The target is the head decoration protein from Deinococcus, possibly one domain of it; proteins of this kind attach to the outside of viral capsids. The binder is a single small protein of 87 residues, built mostly from helices. Every structure and every change in binding described here was computed, and nothing was measured.

Target sequence: MSKLRSFALPAFVADRASMETFGTGVQLDFTKFTDAKYGTAGTRRIPAGTIIEPVTTVGAPAYLCGPASGTAGNLALILKQDAEEDSKADAVTGYGAYSGGVVYQTLLPDATGNPRVLSSALKTQLGTFFRLMTYEDRR

Starting binder sequence: SNLLAKIIGNPEAALDEIVKKFKEAIDSKDKAKYMELVREMLEAVAKGDKRRLREVLRKFQSGEFSSKPQLPVMYIQVIIERLLRQQ

Co-folded model of the target and the binder:
Amino acid sequence: MSKLRSFALPAFVADRASMETFGTGVQLDFTKFTDAKYGTAGTRRIPAGTIIEPVTTVGAPAYLCGPASGTAGNLALILKQDAEEDSKADAVTGYGAYSGGVVYQTLLPDATGNPRVLSSALKTQLGTFFRLMTYEDRR
Amino acid sequence: SNLLAKIIGNPEAALDEIVKKFKEAIDSKDKAKYMELVREMLEAVAKGDKRRLREVLRKFQSGEFSSKPQLPVMYIQVIIERLLRQQ
């Protein structure tokens, strides 16, 4: 019996077996992703590895998330795959998110999808459920 | 963090911390229901009752709240899902 899967893991995953998935998936409020590099309204793209957090607005739809704020004590998740805004406003599409595991903090992206430097506030927010490593000593 | 350790070893301290962490984020109409589910979670953990813990998770996911308090509900869901992965 042979099973082989050729799936590319996101570069920021440091330990595949450690990764935990948020079981229901999440929704995204694309209007909260205001950096012009995400794109224009109706066509925004949020890169895999983007740090997200629950929206706290009263009455928000179930599991709605926006960009992480760096607020201590707020839940932080990591988007599993690129998320593209649907201009038809079909809110049924859910997005996969990691809820924990070991990641390379130096490979998490900015709005362009390129590795960014995480603020100390974002590191603290992520550190509740994620272990953060630096990708530079593997050679 | 320390909250998972408290849930296992000191459930009254865990309840107090959860209450303090989220009391302002929960609509007053939902507060009693949220706290009842948190107590059920703590009881299931204390008894090692994974079936009951899965049932509590389903109740949080069902969204029988008058408004869904995203941060408190999602935070507890992460905790329960992690506890269910542990042995």

The site on the target is a patchwork. One edge is the loop from Glu20 to Thr24, which offers an acidic side chain at Glu20 and an aromatic one at Phe22. The middle is formed by Pro54 and the loop after it, then by the stretch from Ala60 to Tyr63. Gly73, Asn74 and Leu75 lie alongside, and Phe129 adds another aromatic surface. The site therefore offers greasy side chains, a negative charge and loop backbone that can accept or donate hydrogen bonds.

The starting binder met this surface mainly with its last helix, helix 5. Leu71, Met74, Tyr75, Val78 and Ile79 supplied nonpolar and aromatic contacts. Arg82 and Arg85 formed salt bridges with the target's Glu20, and Gln77 and Glu81 made hydrogen bonds. Just before that helix, Gln70 reached the target from a loop, while Lys21 did so from helix 2. This binder was the first template, and each substitution below was judged against the best version available at that point.

The first design carried M74N, in helix 5. The substitution was predicted to be very harmful. Met74 had rested against the target's Phe22, Pro54 and Tyr63, whereas the model gave Asn74 no dependable position. A likely reason is that a polar amide is a poor replacement for a flexible, nonpolar side chain among such neighbors. The template stayed as it was.

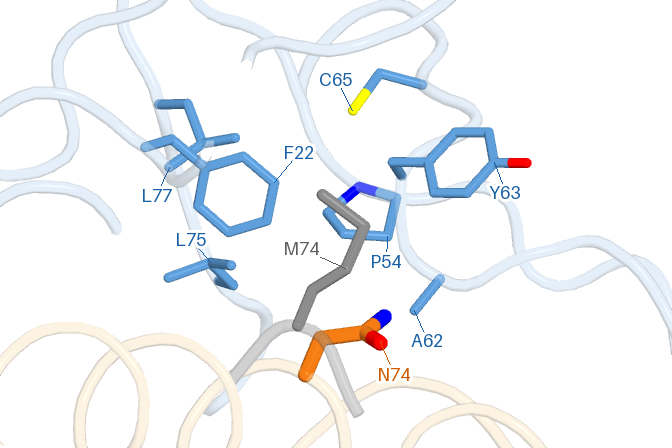
M74N, with the old side chain in gray, the new one in orange and target residues including Phe22, Pro54 and Tyr63 in blue. Dashes in these pictures mark polar contacts in a single prediction; the discussion ignores those that don't recur across predictions.

The next design tested Q70N, in the loop leading into helix 5. It was predicted to be helpful, and Asn70 entered the template. Gln70 had hydrogen-bonded to the backbone of the target's Pro61 and Tyr63 and lain against Ala62 and Tyr63. Asn70 instead hydrogen-bonded to the backbone of Val55, Tyr63 and Leu64. The shorter amide may simply fit better here, keeping its polar character while reaching a different set of backbone groups.

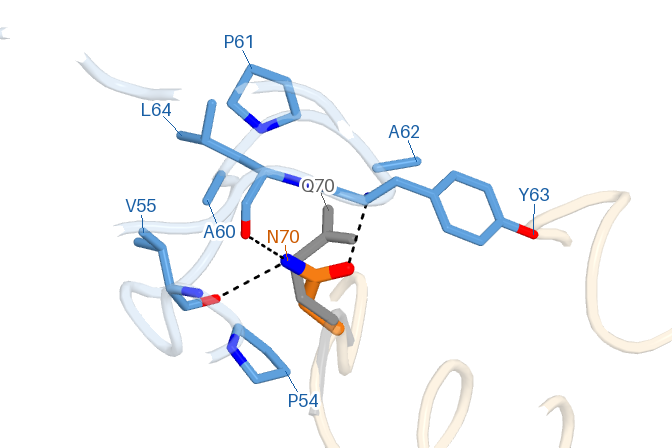
Q70N beside the target's Val55, Pro61, Ala62, Tyr63 and Leu64.

I79T came next, on the helix 5 face that meets the target's Phe129. This substitution was predicted to be harmful, so Ile79 was kept. Ile79 had lain against the Phe129 ring, and Thr79 made only marginal contact with it. Threonine is smaller and more polar than isoleucine, which probably left the aromatic surface less well covered.

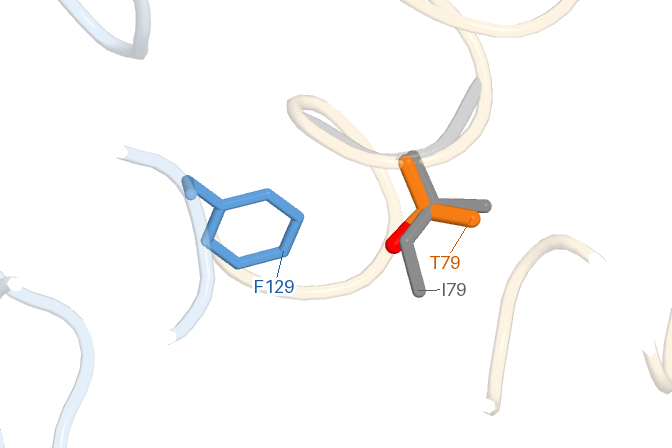
I79T facing the target's Phe129.

The following design returned to the loop with N70S. It was predicted to be harmful, and the template kept Asn70. Ser70 still hydrogen-bonded to the backbone of Tyr63 and Leu64, and it exchanged Val55 for Pro61. Elsewhere, Leu71 lost its contacts with Asn74 and Leu75, and Gln77 lost its hydrogen bond to Thr24. Serine's small hydroxyl may be a weaker anchor than asparagine's amide, although the losses at neighboring residues may matter as much.

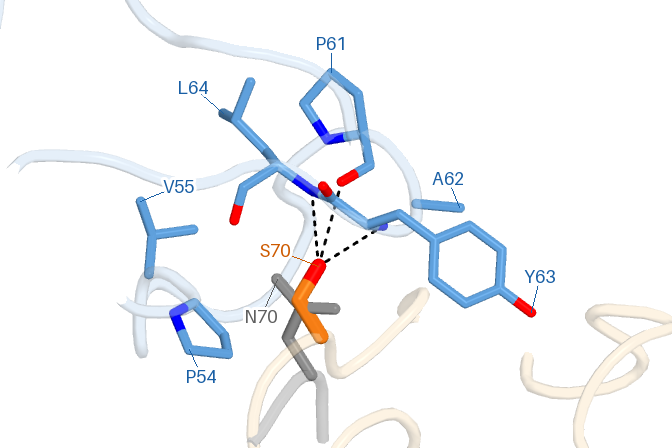
N70S beside the target's Val55, Pro61, Tyr63 and Leu64.

Q77N shortened a side chain in the middle of helix 5. The change was predicted to be harmful and was not carried forward. Gln77 had touched the target's Phe22 and hydrogen-bonded to Thr24 and Tyr63. Asn77 kept the Phe22 contact but lost both hydrogen bonds. The shorter side chain probably lacked the reach to serve all three neighbors.

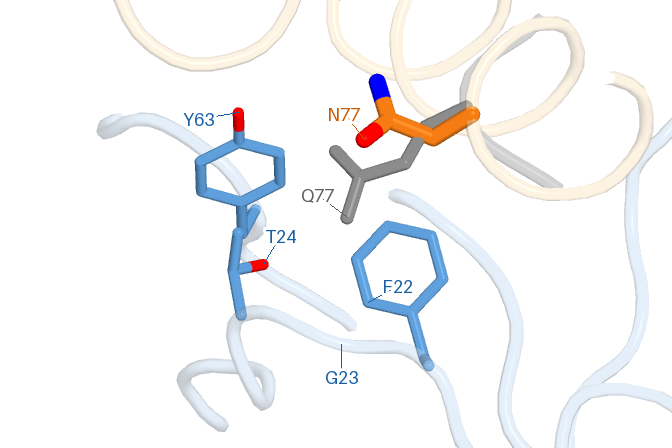
Q77N near the target's Phe22, Thr24 and Tyr63.

L71Q was tried at the start of helix 5. This design was predicted to be helpful, and Gln71 joined Asn70 in the template. Leu71 had rested against Pro54, Thr56, Asn74 and Leu75 of the target. Gln71 kept all four contacts and added side-chain hydrogen bonds to the backbone of Pro54 and Leu75, while the residue's own backbone paired with that of Val55. Nearby, Lys68 and Pro69 came to rest on Ala62, and Pro69 gained a backbone hydrogen bond with Tyr63. There were costs too: Asn70 lost its hydrogen bonds to Val55 and Tyr63, and Gln77 lost the one to Thr24. The gain plausibly reflects a side chain long enough to keep the old contacts and polar enough to add new ones.

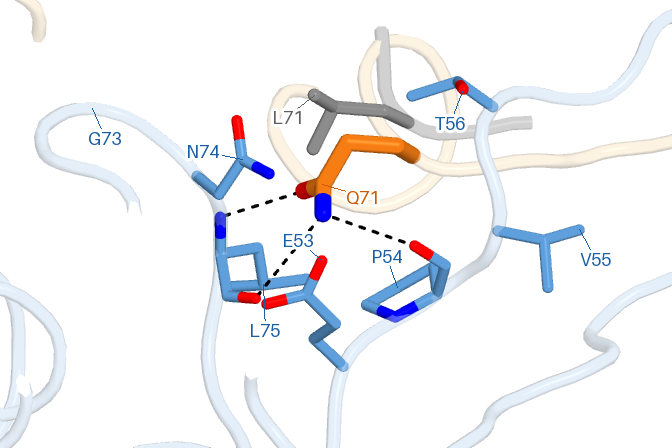
L71Q among the target's Pro54, Val55, Thr56, Asn74 and Leu75.

A25Y placed a large aromatic side chain in a loop near the target's Thr56. It was predicted to be harmful, and Ala25 remained. Tyr25 kept the contact with Thr56 and gained a hydrogen bond to Asn74, and Asn70 picked up contacts around Pro61 to Tyr63. Against this, Lys21 lost its hydrogen bond to the backbone of Gly73, and Lys68 and Pro69 came away from Ala62. The added bulk may have disturbed these neighbors, at a cost greater than its own new contacts repaid.

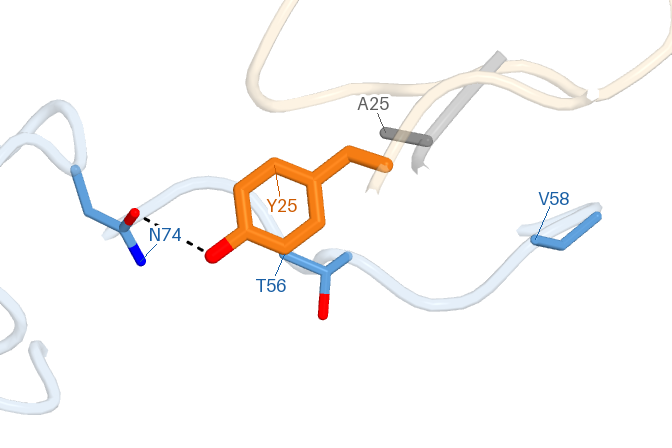
A25Y near the target's Thr56, Val58 and Asn74.

The next design reversed a charge near the end of helix 5 with R85E. The substitution was predicted to be very harmful, and Arg85 was retained. Arg85 had formed a salt bridge with the target's Glu20 and a hydrogen bond to the backbone of Thr21. Glu85 stayed close to Glu20, placing two negative charges together. Repulsion in place of attraction is the likeliest reason, though Pro69 also lost its contacts with Ala62 and Tyr63.

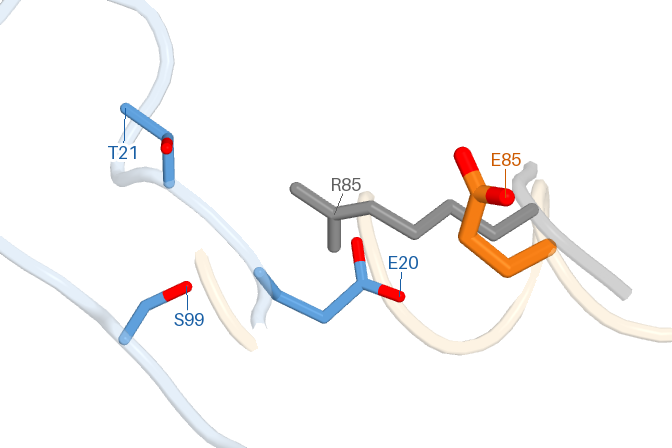
R85E beside the target's Glu20 and Thr21.

Q77M revisited the middle of helix 5. It was predicted to be harmless, with no real change either way, so Gln77 stayed in the template. Gln77 now touched Phe22 and hydrogen-bonded to Tyr63. Met77 gave up that hydrogen bond but lay against both rings, and the binder's Glu81 also came into contact with Phe22. Methionine is about as long as glutamine, so nonpolar contact may have made up for the lost polar one.

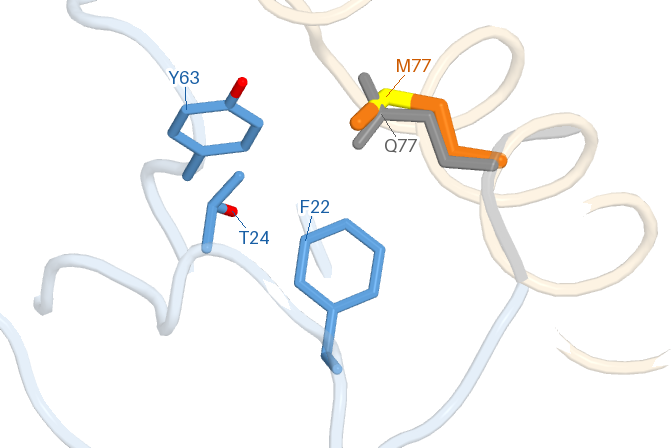
Q77M near the target's Phe22, Thr24 and Tyr63.

I80T changed a helix 5 residue that had no steady contact with the target. Even so, it was predicted to be very harmful, and Ile80 was kept. Thr80 made no steady target contact either, and the one recorded loss was Arg85's hydrogen bond to the backbone of Thr21. That seems too little to explain so large an effect. Replacing a greasy residue with a more polar one may have weakened the binder's own packing, but the contacts do not show this.

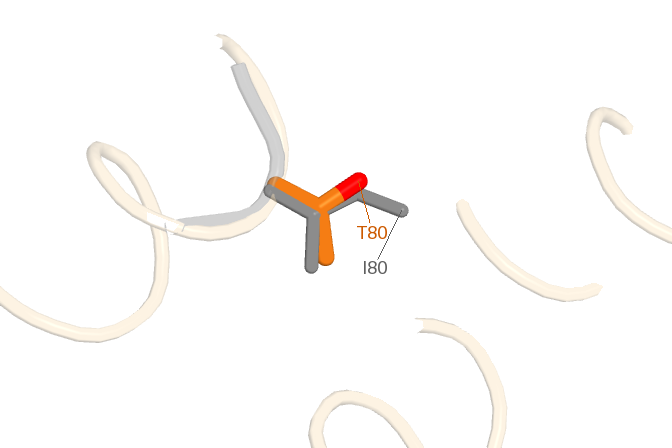
I80T in helix 5, with no target residue close enough to be drawn.

K21H altered the helix 2 residue that reaches the target's Gly73. This design was predicted to be harmful, and the template kept Lys21. His21 preserved the hydrogen bond to the Gly73 backbone and also lay against that residue, so its own contacts do not account for the result. The losses were elsewhere: Pro69 let go of Tyr63, and Gln71 lost its backbone pairing with Val55. How the substitution led to those changes is unclear.

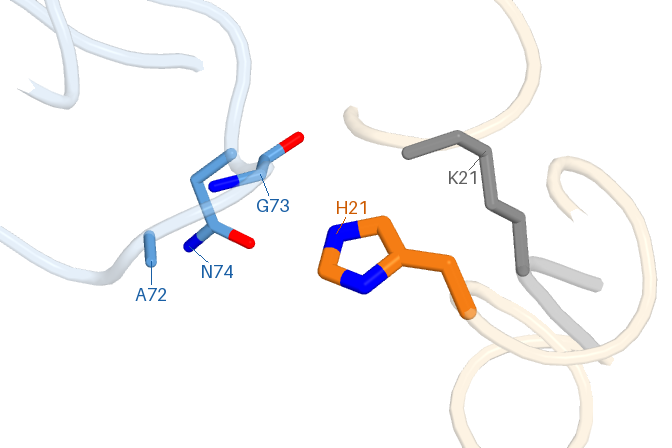
K21H near the target's Ala72, Gly73 and Asn74.

N10D added a negative charge in a loop away from the interface. It was predicted to be harmless, with no meaningful gain, and Asn10 stayed. Neither Asn10 nor Asp10 had a steady contact with the target. The only recorded change was that Lys68 came to touch Pro61. The distance from the target probably explains why the new charge mattered so little.

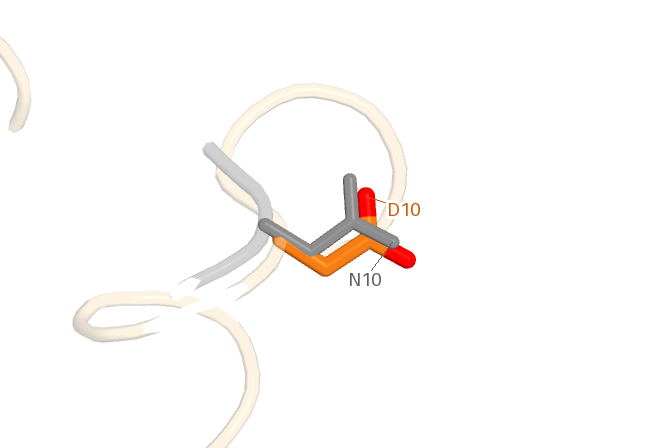
N10D in its loop, with no target residue close enough to be drawn.

S67G was made in the loop that leads toward Asn70. The substitution was predicted to be harmful and was set aside. Ser67 had only grazed the target's Val58, while Gly67 formed a backbone hydrogen bond with Gly59, and Asn70 gained hydrogen bonds to the backbone of Pro61 and Leu64. In exchange, Lys68 and Pro69 lost Ala62, and Pro69 lost its backbone hydrogen bond with Tyr63. Glycine's flexibility may have let the loop settle into a less favorable arrangement.

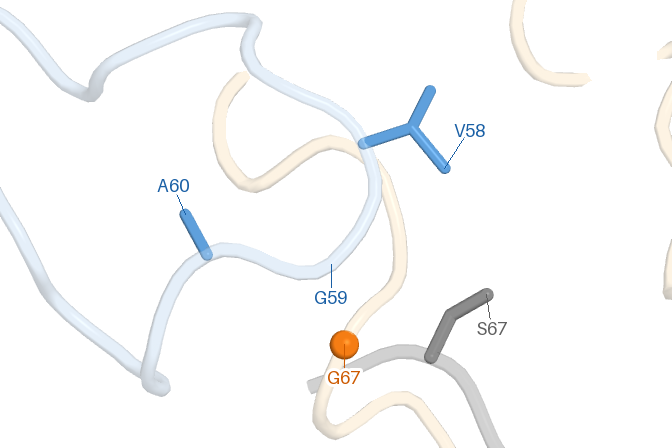
S67G beside the target's Val58, Gly59 and Ala60.

E81T replaced an acidic residue on helix 5. It was predicted to be harmful, and Glu81 was kept. Glu81 had hydrogen-bonded to the backbone of the target's Gly23, whereas Thr81 had no steady target contact. Threonine is probably too short to do the same job. Pro69, Gln71 and Tyr75 each lost a contact as well, so the missing hydrogen bond may be only part of the cost.

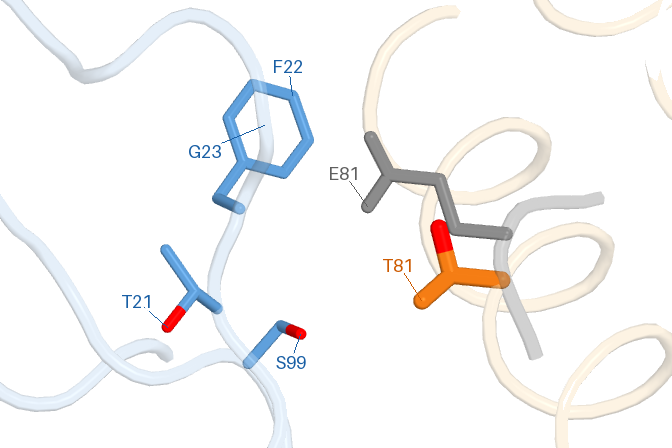
E81T near the target's Thr21, Phe22 and Gly23.

M74L exchanged one nonpolar side chain for another. This was predicted to be harmful, and Met74 stayed. Leu74 touched the same target residues as Met74: Phe22, Pro54 and Tyr63. The direct contacts therefore do not explain the result, though Gln61 lost Thr24 and Pro69 lost both Ala62 and its backbone hydrogen bond with Tyr63. Leucine's branched, less flexible shape may fill this space less well.

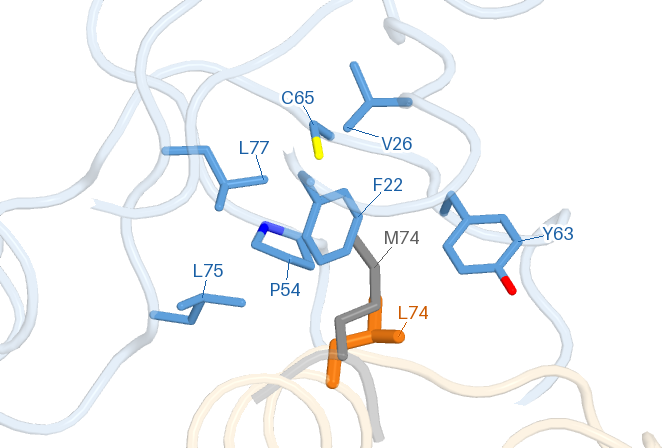
M74L among the target's Phe22, Pro54, Tyr63 and Leu75.

Y75I removed an aromatic ring from helix 5. The design was predicted to be harmful, so Tyr75 remained. Tyr75 had spanned the target's Asn74, Leu75 and Phe129, but Ile75 touched only Leu75. The smaller side chain probably could not cover the same area. Lys21 and Pro69 also lost contacts, while Asn70 and Met74 each gained one.

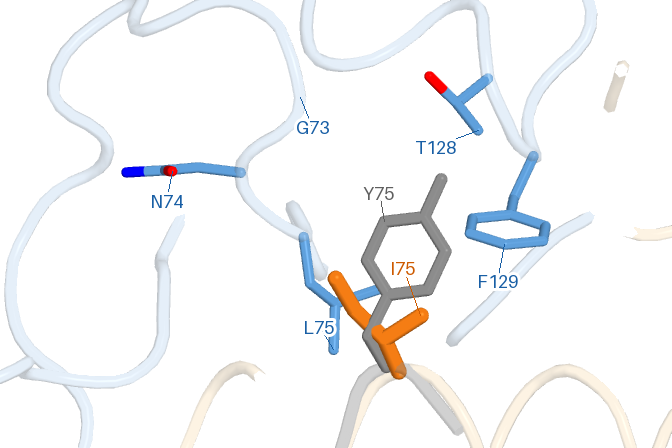
Y75I near the target's Asn74, Leu75 and Phe129.

N70Q put glutamine back at position 70, now beside Gln71. It was predicted to be harmful, and Asn70 was retained. In this template Asn70 hydrogen-bonded to the backbone of Thr56. Gln70 lost that bond and lay against Ala62 instead, while Lys68 and Pro69 came away from Ala62. The longer side chain may have crowded the loop.

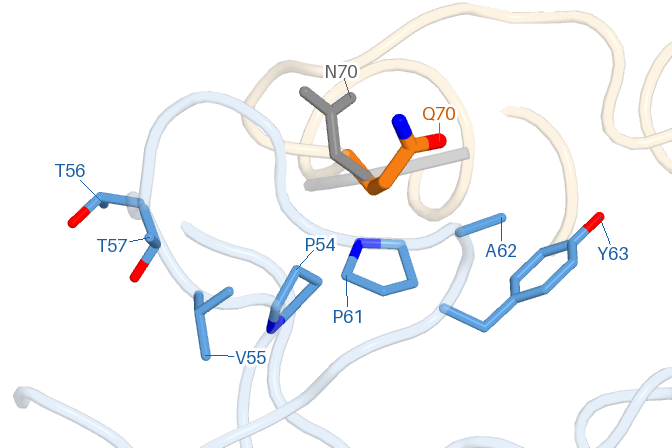
N70Q beside the target's Thr56, Ala62 and Tyr63.

R85Y replaced the charged residue near the end of helix 5 with an aromatic one. It was predicted to be harmful, and the template kept Arg85. Tyr85 made no steady contact with the target, so the salt bridge with Glu20 and the hydrogen bond to Thr21's backbone were both gone. Gln86 moved against Glu20, but it carries no charge to replace the one removed. The loss of that positive charge is the likeliest reason.

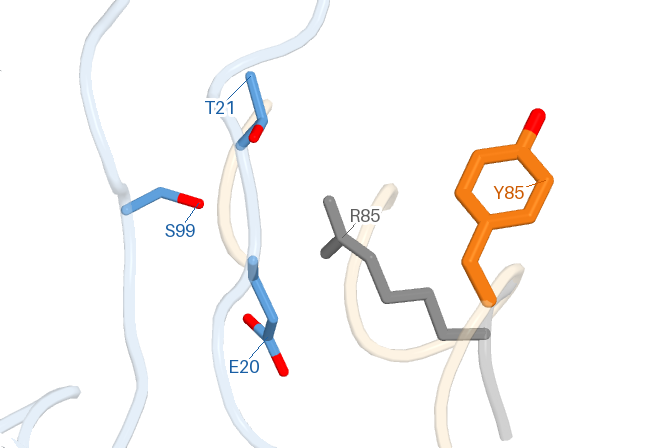
R85Y beside the target's Glu20 and Thr21.

The best design overall was the template carrying Q70N/L71Q, and its predicted improvement over the starting binder was large.

Final binder sequence: SNLLAKIIGNPEAALDEIVKKFKEAIDSKDKAKYMELVREMLEAVAKGDKRRLREVLRKFQSGEFSSKPNQPVMYIQVIIERLLRQQ

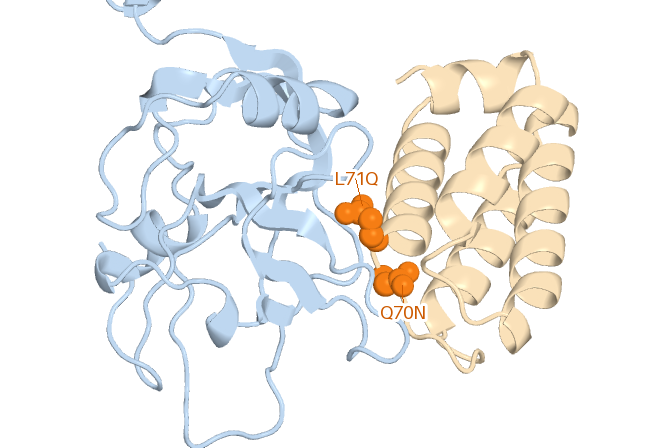
The whole final complex, with the target in pale blue, the binder in pale orange and the side chains that differ from the start as orange spheres.

Taken together, the predictions favor a binder whose last helix carries most of the interface, with a different kind of side chain at each part of the site. Near Phe22, Pro54 and Tyr63, position 74 favors methionine; leucine was worse, and polar asparagine much worse. Near Leu75 and Phe129, position 75 favors the broad ring of tyrosine and position 79 favors isoleucine, so smaller replacements there are best avoided.

At the start of the helix, the predictions favor polar side chains that can reach the target's backbone. Asparagine at position 70 did better than either serine or glutamine, which suggests that both size and polarity matter. Glutamine at position 71 did better than leucine, combining nonpolar contact with hydrogen bonds. Position 77 seems to need length more than polarity, since glutamine and methionine were about equal and asparagine was worse.

Opposite Glu20, position 85 favors arginine. An uncharged tyrosine was worse there, and a negative glutamate much worse. Glutamate is favored at position 81, where it reaches the backbone of Gly23.

The supporting positions call for restraint. Lysine at 21, alanine at 25 and serine at 67 were each favored over the one alternative tried, even though every replacement kept or gained some contact of its own. Isoleucine at 80 also appears important despite not touching the target, for reasons the contacts leave open, while position 10 tolerated a change. For this target, the predictions favor matching each local surface and preserving the contacts around it over adding bulk or a single new hydrogen bond.